# Tuning a nanobody against a streptococcal DUF1934 protein

The target, a DUF1934 domain-containing protein from Streptococcus (possibly one domain of it): MKLQLTNHIRFGDETEIIQEIHDCEWREKGGYQYLIYQNTDKEKVVIKYNETELTMSRFSNPQSIMKFFAGKKVLIALPTPMGVQQFLTDTSHYHLDCSCQKLDLHYHLLQAQTEMLFASYHLELSWD

The starting nanobody: EVQLQASGGGFVQPGGSLRLSCAASGATGLIIGMGWFRQAPGKEREFVSAILVAEPNKHYYADSVKGRFTISRDNSKNTVYLQMNSLRAEDTATYYCAWLRLLALGSPYLYWGQGTQVTVSS

In silico complex, binder last:
Amino acid sequence: MKLQLTNHIRFGDETEIIQEIHDCEWREKGGYQYLIYQNTDKEKVVIKYNETELTMSRFSNPQSIMKFFAGKKVLIALPTPMGVQQFLTDTSHYHLDCSCQKLDLHYHLLQAQTEMLFASYHLELSWD
Amino acid sequence: EVQLQASGGGFVQPGGSLRLSCAASGATGLIIGMGWFRQAPGKEREFVSAILVAEPNKHYYADSVKGRFTISRDNSKNTVYLQMNSLRAEDTATYYCAWLRLLALGSPYLYWGQGTQVTVSS
Repeated sequence: MKLQLTNHIRFGDETEIIQEIHDCEWREKGGYQYLIYQNTDKEKVVIKYNETELTMSRFSNPQSIMKFFAGKKVLIALPTPMGVQQFLTDTSHYHLDCSCQKLDLHYHLLQAQTEMLFASYHLELSWD
Repeated sequence: EVQLQASGGGFVQPGGSLRLSCAASGATGLIIGMGWFRQAPGKEREFVSAILVAEPNKHYYADSVKGRFTISRDNSKNTVYLQMNSLRAEDTATYYCAWLRLLALGSPYLYWGQGTQVTVSS
């Protein structure tokens, strides 16, 4: 099974498109679906999702966790070797199409203390 | 891809000063942090100093270098500096610059430059 991740990112006056393709495993448990893959650094990544929320857990050292909830701001804390960075994910569009095996996620990433915009993201996940 | 060029290392006597610089090129958007790590022979790489991008920017220092080292950046360039004053023999190491990008799904990813040697000896 292949997972394709395409993210259109706007940062200031610039845009960047990031595309990733991974061999993945799909599982279902407890009302959630999971996409499980290994990234290019051989770290396990787990994308847990349902109709309203998505959590991406990257099993790095330290672990990185991104969380999104449809129509809501969610506080995230990203521990890094340079220190902890806090952001808000502000999700404006969340659409899961189970029949097409696609998920569309539009969000702003905001600095937690000031709510200043860091970047805007249009993410599409597709798996087959 | 981010490419990092570190320079400014050298040989200096104890109590002396050096200034390291690290210039970034390539895909330099989405930067949330920039800093310095060092590695002495037979030891693990250790954190020295970083700037985390915020309003205002947050500056961090390892306890062993506080008051002696100052991290700064050039607002007009993708360049970070490490001013090292009151150098000691134990500061002898290869110094590496690092840049932290926030990639797909907002996952941070750390990019490394080539090392520059700092030797403090009388």

The site combined a largely hydrophobic strand surface, including target F11, M56, F87 and F118, with a loop running from T80 to G83. Target E16, D41 and R58 offered charged partners. Numbering is sequential along each chain, not an antibody scheme, and every change is in the binder. All structures here were modeled, and every verdict on binding is a prediction drawn from them, not a measurement.

## CDR1 and the aromatic patch

The first variant combined L30F, G35R, R101H and L105V. L30 had rested on target I9, F11 and F118, and G35 had grazed target M82. R101 had formed a salt bridge with target E16, and L105 had sat against target L5, M56, F68 and L123. Given these changes, the model expected greatly diminished binding. No reliable pose emerged. Losing a charge pair while reshaping two hydrophobic contacts was plausibly costly, but the effects could not be separated.

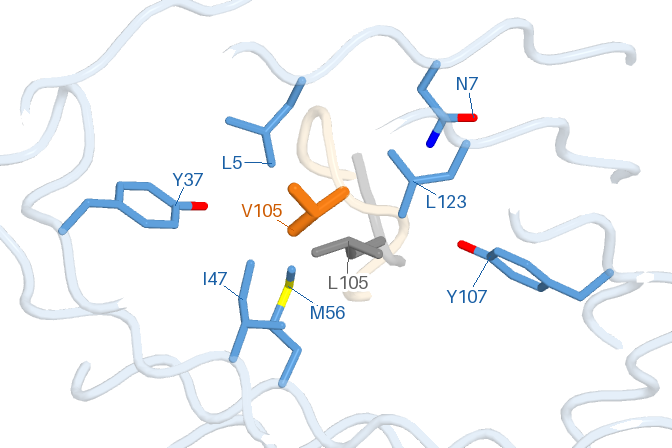
L105V near target L5, M56 and L123, with the old side chain gray, the new one orange and target residues blue. Throughout, dashed lines are the polar contacts of just the one model drawn; the text goes by what most predictions agree on, which may be fewer bonds.

Next came A27Y, G29S and A54L, at positions with no lasting target contact. They yielded a binder predicted to grip far more firmly, and it became the working design. L54 settled against target Q111, M116 and F118, while Y27 and S29 only brushed the region around target E14 and E16. Binder S107 gained a hydrogen bond to target R58, and I32 lost its backbone bond to target Q85. The leucine's added hydrophobic surface was the likeliest contributor, though it was not tested alone.

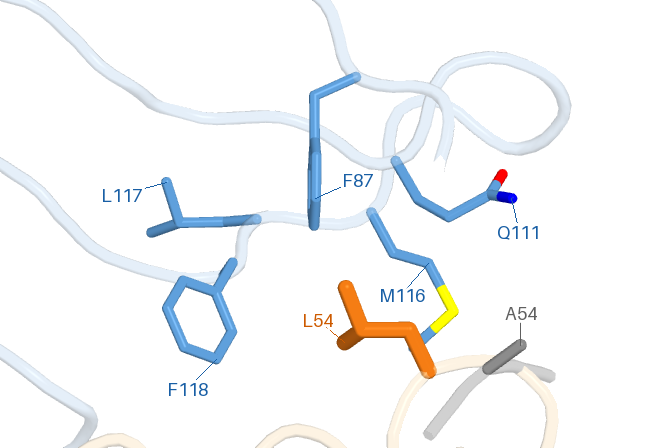
A54L beside target Q111, M116 and F118.

Y27A, L30G and V53A followed. Y27 had skimmed target E14 through E16, L30 had covered target I9, F11 and F118, and V53 had no steady partner. Bearing these substitutions, the binder was predicted to bind much less strongly. A27 packed against target E16 and A53 stayed free, but G30 hardly reached the two phenylalanines. Removing the leucine probably uncovered that patch and loosened CDR1.

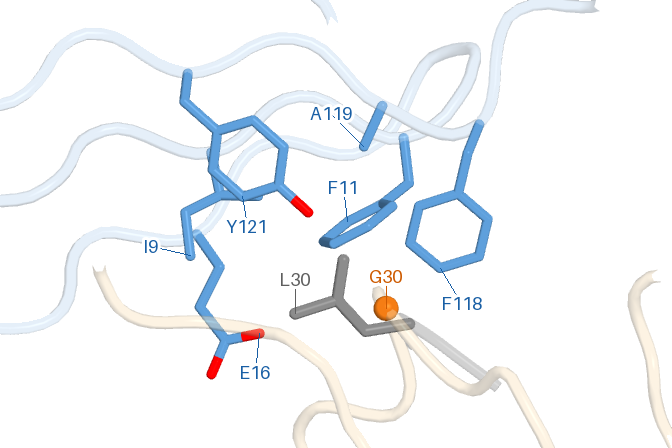
L30G near target I9, F11 and F118.

## Around the target's M82 loop

Another variant brought together I32N, G33L, G35E and L100R. I32 had leaned on target F87 and F118, both glycines had lightly touched target M82, and L100 had packed against target T80 and M82. Carrying these changes, the modeled complex appeared far less stable than the working design. The binder adopted a different pose, with L33 on target F11, R100 on F118, E35 just reaching F118 and N32 without a partner. Polar and charged groups likely suited the original greasy surface poorly.

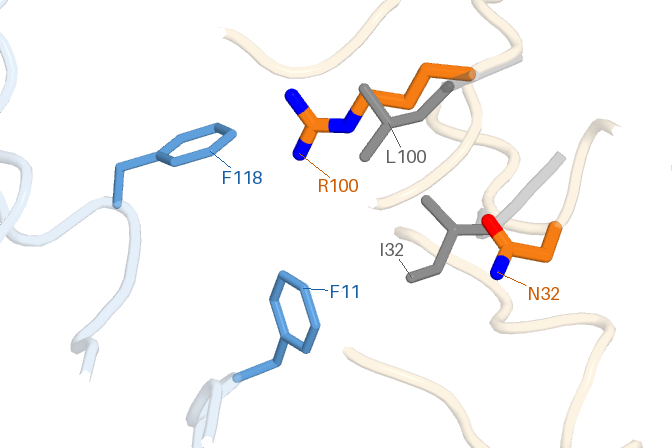
L100R and I32N near target F11 and F118, with the old binder laid onto the new pose.

A98E and S107W replaced an alanine that grazed target M82 and a serine hydrogen-bonded to target R58. The predicted effect on binding was a large impairment, with no trustworthy pose. Glutamate may have buried a charge near the methionine, or the rigid indole may have fitted badly in a polar spot.

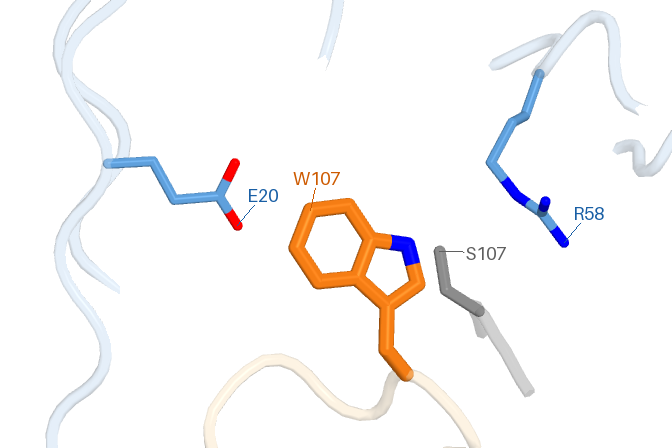
S107W near target E20 and R58, with the variant laid onto the earlier design's pose.

I32L, G33D, G35T and G106P were then tried together. I32 had lain on target F87 and F118, the CDR1 glycines had skirted target M82, and G106 had brushed target R58, M66 and L78. The set rendered the binder much less potent in the prediction. P106 made a backbone hydrogen bond to target R58 and packed on S64 and L78, while D33 lay against target M82 and T35 barely met it. However, L32 kept only target F87, binder F37 and L100 lost target M82, and L100 also lost T80. Disturbed packing around that loop may have outweighed the new contacts.

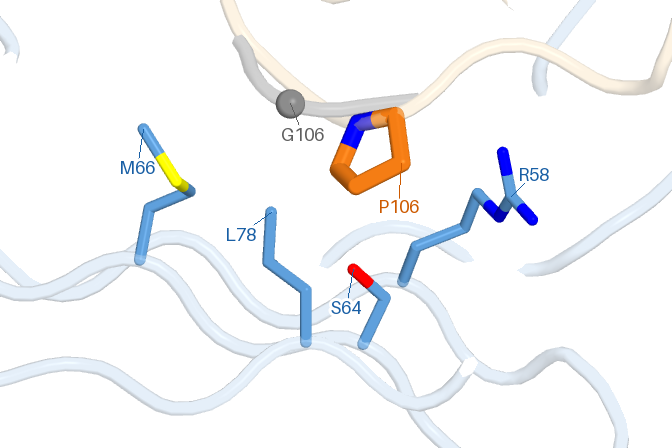
G106P among target R58, S64, M66 and L78.

## CDR3 and its neighbors

The next set was G33R, E55D, S107R and P108Q. G33 had barely met target M82, E55 and S107 had hydrogen-bonded to target Q111 and R58 respectively, and P108 had rested on target T80 and P81. Given these changes, the model expected improved binding, and this became the working design.

R107 formed salt bridges with target E20 and D41, hydrogen-bonded to T40 and lay along R58. R33 bonded to target Q85 and the backbone of M82 and V84, while Q108 bonded to the backbone of target P79. D55 gave up its predecessor's hydrogen bond. Long, flexible donors seemed to reach acceptors that the earlier leucine and aspartate at 33, or tryptophan at 107, could not satisfy, though no single change could be credited.

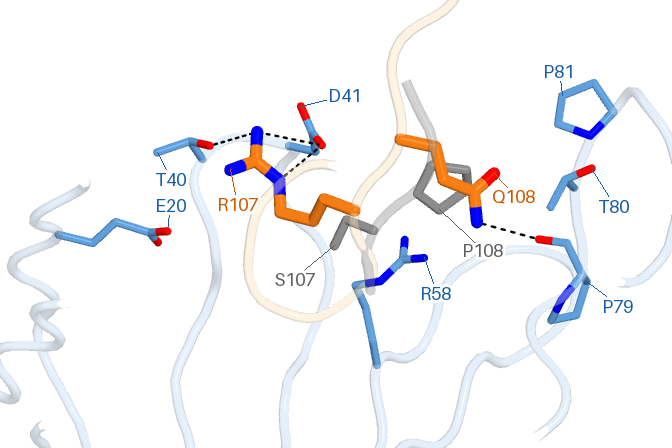
P108Q and S107R near target E20, T40, D41, R58 and P79.

I32F, L100F, L105Y and R107H put rings at four contact positions. I32 had touched target Q85 and F118, L100 target T80 and M82, and L105 target M56 and L123, while R107 had paired with target E20 and D41. The changes yielded a binder predicted to grip far less firmly, and the model could not place it with confidence. The larger rings may have crowded the interface, and the shorter, mostly neutral histidine was unlikely to sustain those salt bridges.

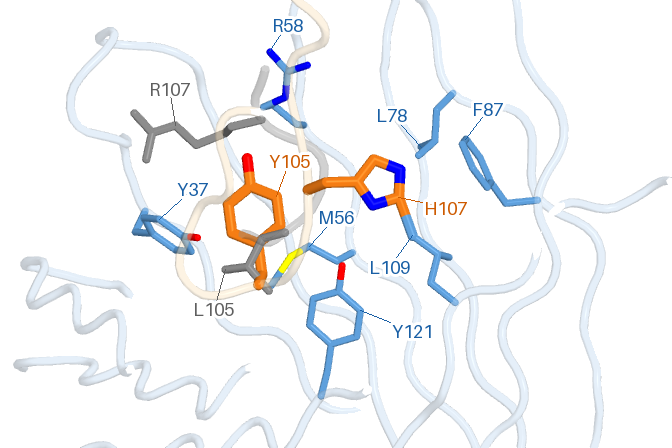
L105Y and R107H near target Y37, M56 and R58.

T28R, S29N and G106K came next. T28 had no regular partner, S29 had packed against target F11, and the G106 backbone had hydrogen-bonded to target R58. Bearing these substitutions, the binder was expected to bind much less strongly. No convincing pose was found. Lysine might have been repelled by target R58 or, like the earlier proline, been a poor substitute for a small, flexible glycine.

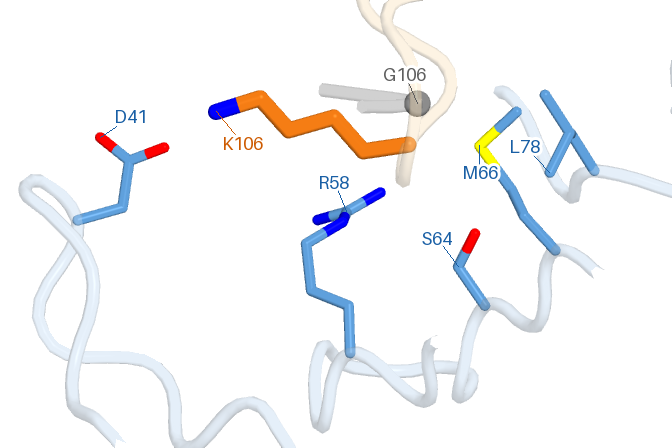
G106K near target D41, R58 and M66, with the variant laid onto the earlier design's pose.

## CDR2 and the rim

Y27A was tried again, now with L52N. Y27 had by then been packing on and hydrogen-bonding to target E14, while L52 had only grazed target Q85 and Q111. Carrying this pair, the modeled complex appeared more stable than the working design, which it replaced. A27 had no steady contact, and N52 barely reached target Q85. Binder R33 gained packing on target Q85 and L54 on target F87, but other contacts disappeared, including that of L30 with target I9. The contacts did not clearly explain the gain. It did suggest that Y27A had not been the main problem when combined with L30G and V53A.

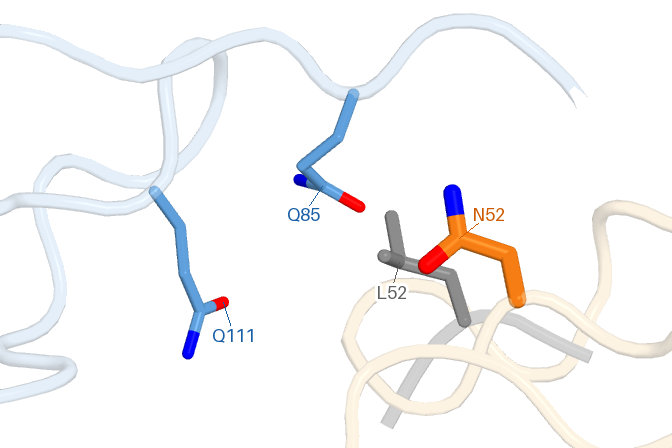
L52N beside target Q85 and Q111.

N52R, L54D and L110F followed. N52 had skimmed target Q85, L54 had nestled against target F87, Q111 and F118, and L110 had sat on target P81. The prediction was a severe impairment, without a dependable pose. A carboxylate between two phenylalanines was an obvious suspect, although either bulkier replacement could have contributed.

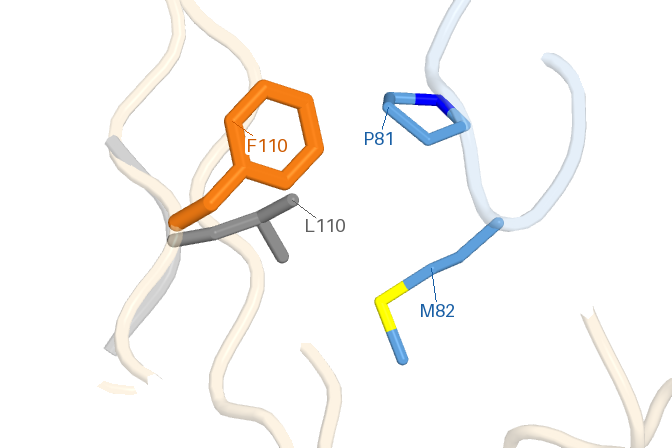
L110F near target P81 and M82, with the variant laid onto the earlier design's pose.

S29Q and I31K altered residues that had packed on target F11 and brushed target F118, respectively. They rendered the binder less potent in the model, though the drop was not drastic. Both contacts persisted, while framework F37 lost target P81. That explained little, but a lysine beside an aromatic patch may have been unfavorable.

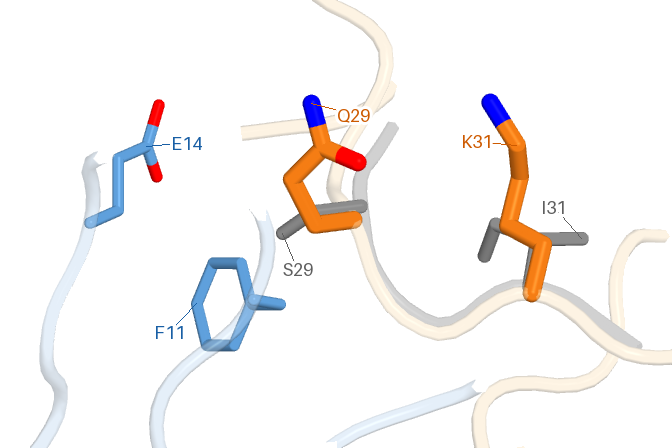
S29Q and I31K near target F11 and E14.

## The hydrophobic surface under CDR3

L102F and L105R replaced leucines lying on target F87 and F118, and on target M56 and L123, respectively. Given this pair, the model expected sharply diminished binding and settled on no reliable pose. Arginine would have brought charge into a nonpolar site, and phenylalanine extra bulk. Valine, tyrosine and arginine at 105 had now all appeared in variants that fared badly, hinting at a preference for leucine.

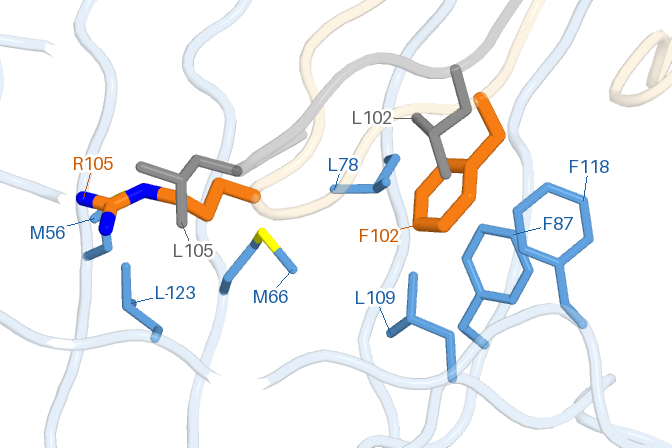
L105R and L102F near target M56, F87, F118 and L123, with the variant laid onto the earlier design's pose.

I31L and G106S changed a residue that barely reached target F118 and the glycine whose backbone bonded to target R58. They yielded a binder predicted to grip much less firmly, again with no credible pose. Since even serine accompanied a large loss, position 106 may have needed glycine's backbone freedom, although I31L could not be excluded.

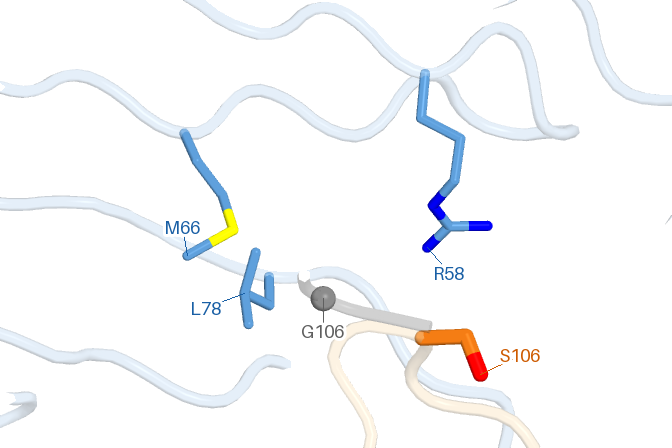
G106S near target R58, M66 and L78, with the variant laid onto the earlier design's pose.

L102I was paired with L110F. L102 had packed against target F87 and F118, and L110 against target P81. Bearing these substitutions, the binder was predicted to bind far less strongly. Yet I102 kept both partners, and F110 retained target P81 and added M82. The contacts did not account for the loss, which may have reflected strain from isoleucine's earlier branching or from the larger ring.

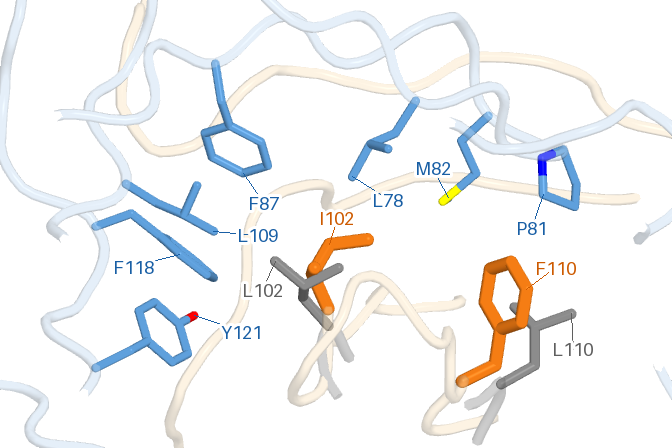
L102I and L110F near target P81, M82, F87 and F118.

## What the target wants

The best design was the one produced by Y27A and L52N: EVQLQASGGGFVQPGGSLRLSCAASGATSLIIRMGWFRQAPGKEREFVSAINVLDPNKHYYADSVKGRFTISRDNSKNTVYLQMNSLRAEDTATYYCAWLRLLALGRQYLYWGQGTQVTVSS

It differed from the start by G29S, G33R, L52N, A54L, E55D, S107R and P108Q. Its interface was modeled with confidence, and its predicted binding was far better than the starting nanobody's.

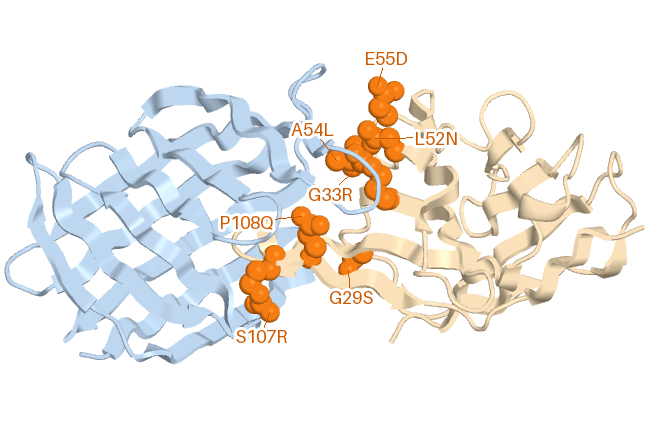
The whole final complex, with the target pale blue, the binder pale orange and side chains that differ from the start as orange spheres.

Changes always came in groups, so preferences at single positions remained inferences. The predictions favored aliphatic side chains on the strand surface: binder L30, I32, L54 and L102 around target F11, F87 and F118, and L105 on target M56 and L123. Binder F37, F47, A50, L100 and L110 covered the target loop from T80 to M82.

Around those patches, the model favored long polar side chains with matching partners. Binder R101 met target E16, R107 met target E20 and D41, R33 met target Q85 and the loop backbone, and Q108 met the backbone of target P79. The predictions argued against replacing glycine at binder 35 or 106, stripping the side chain from 30, putting charge on the hydrophobic patches, or swapping the contacting leucines for aromatic rings.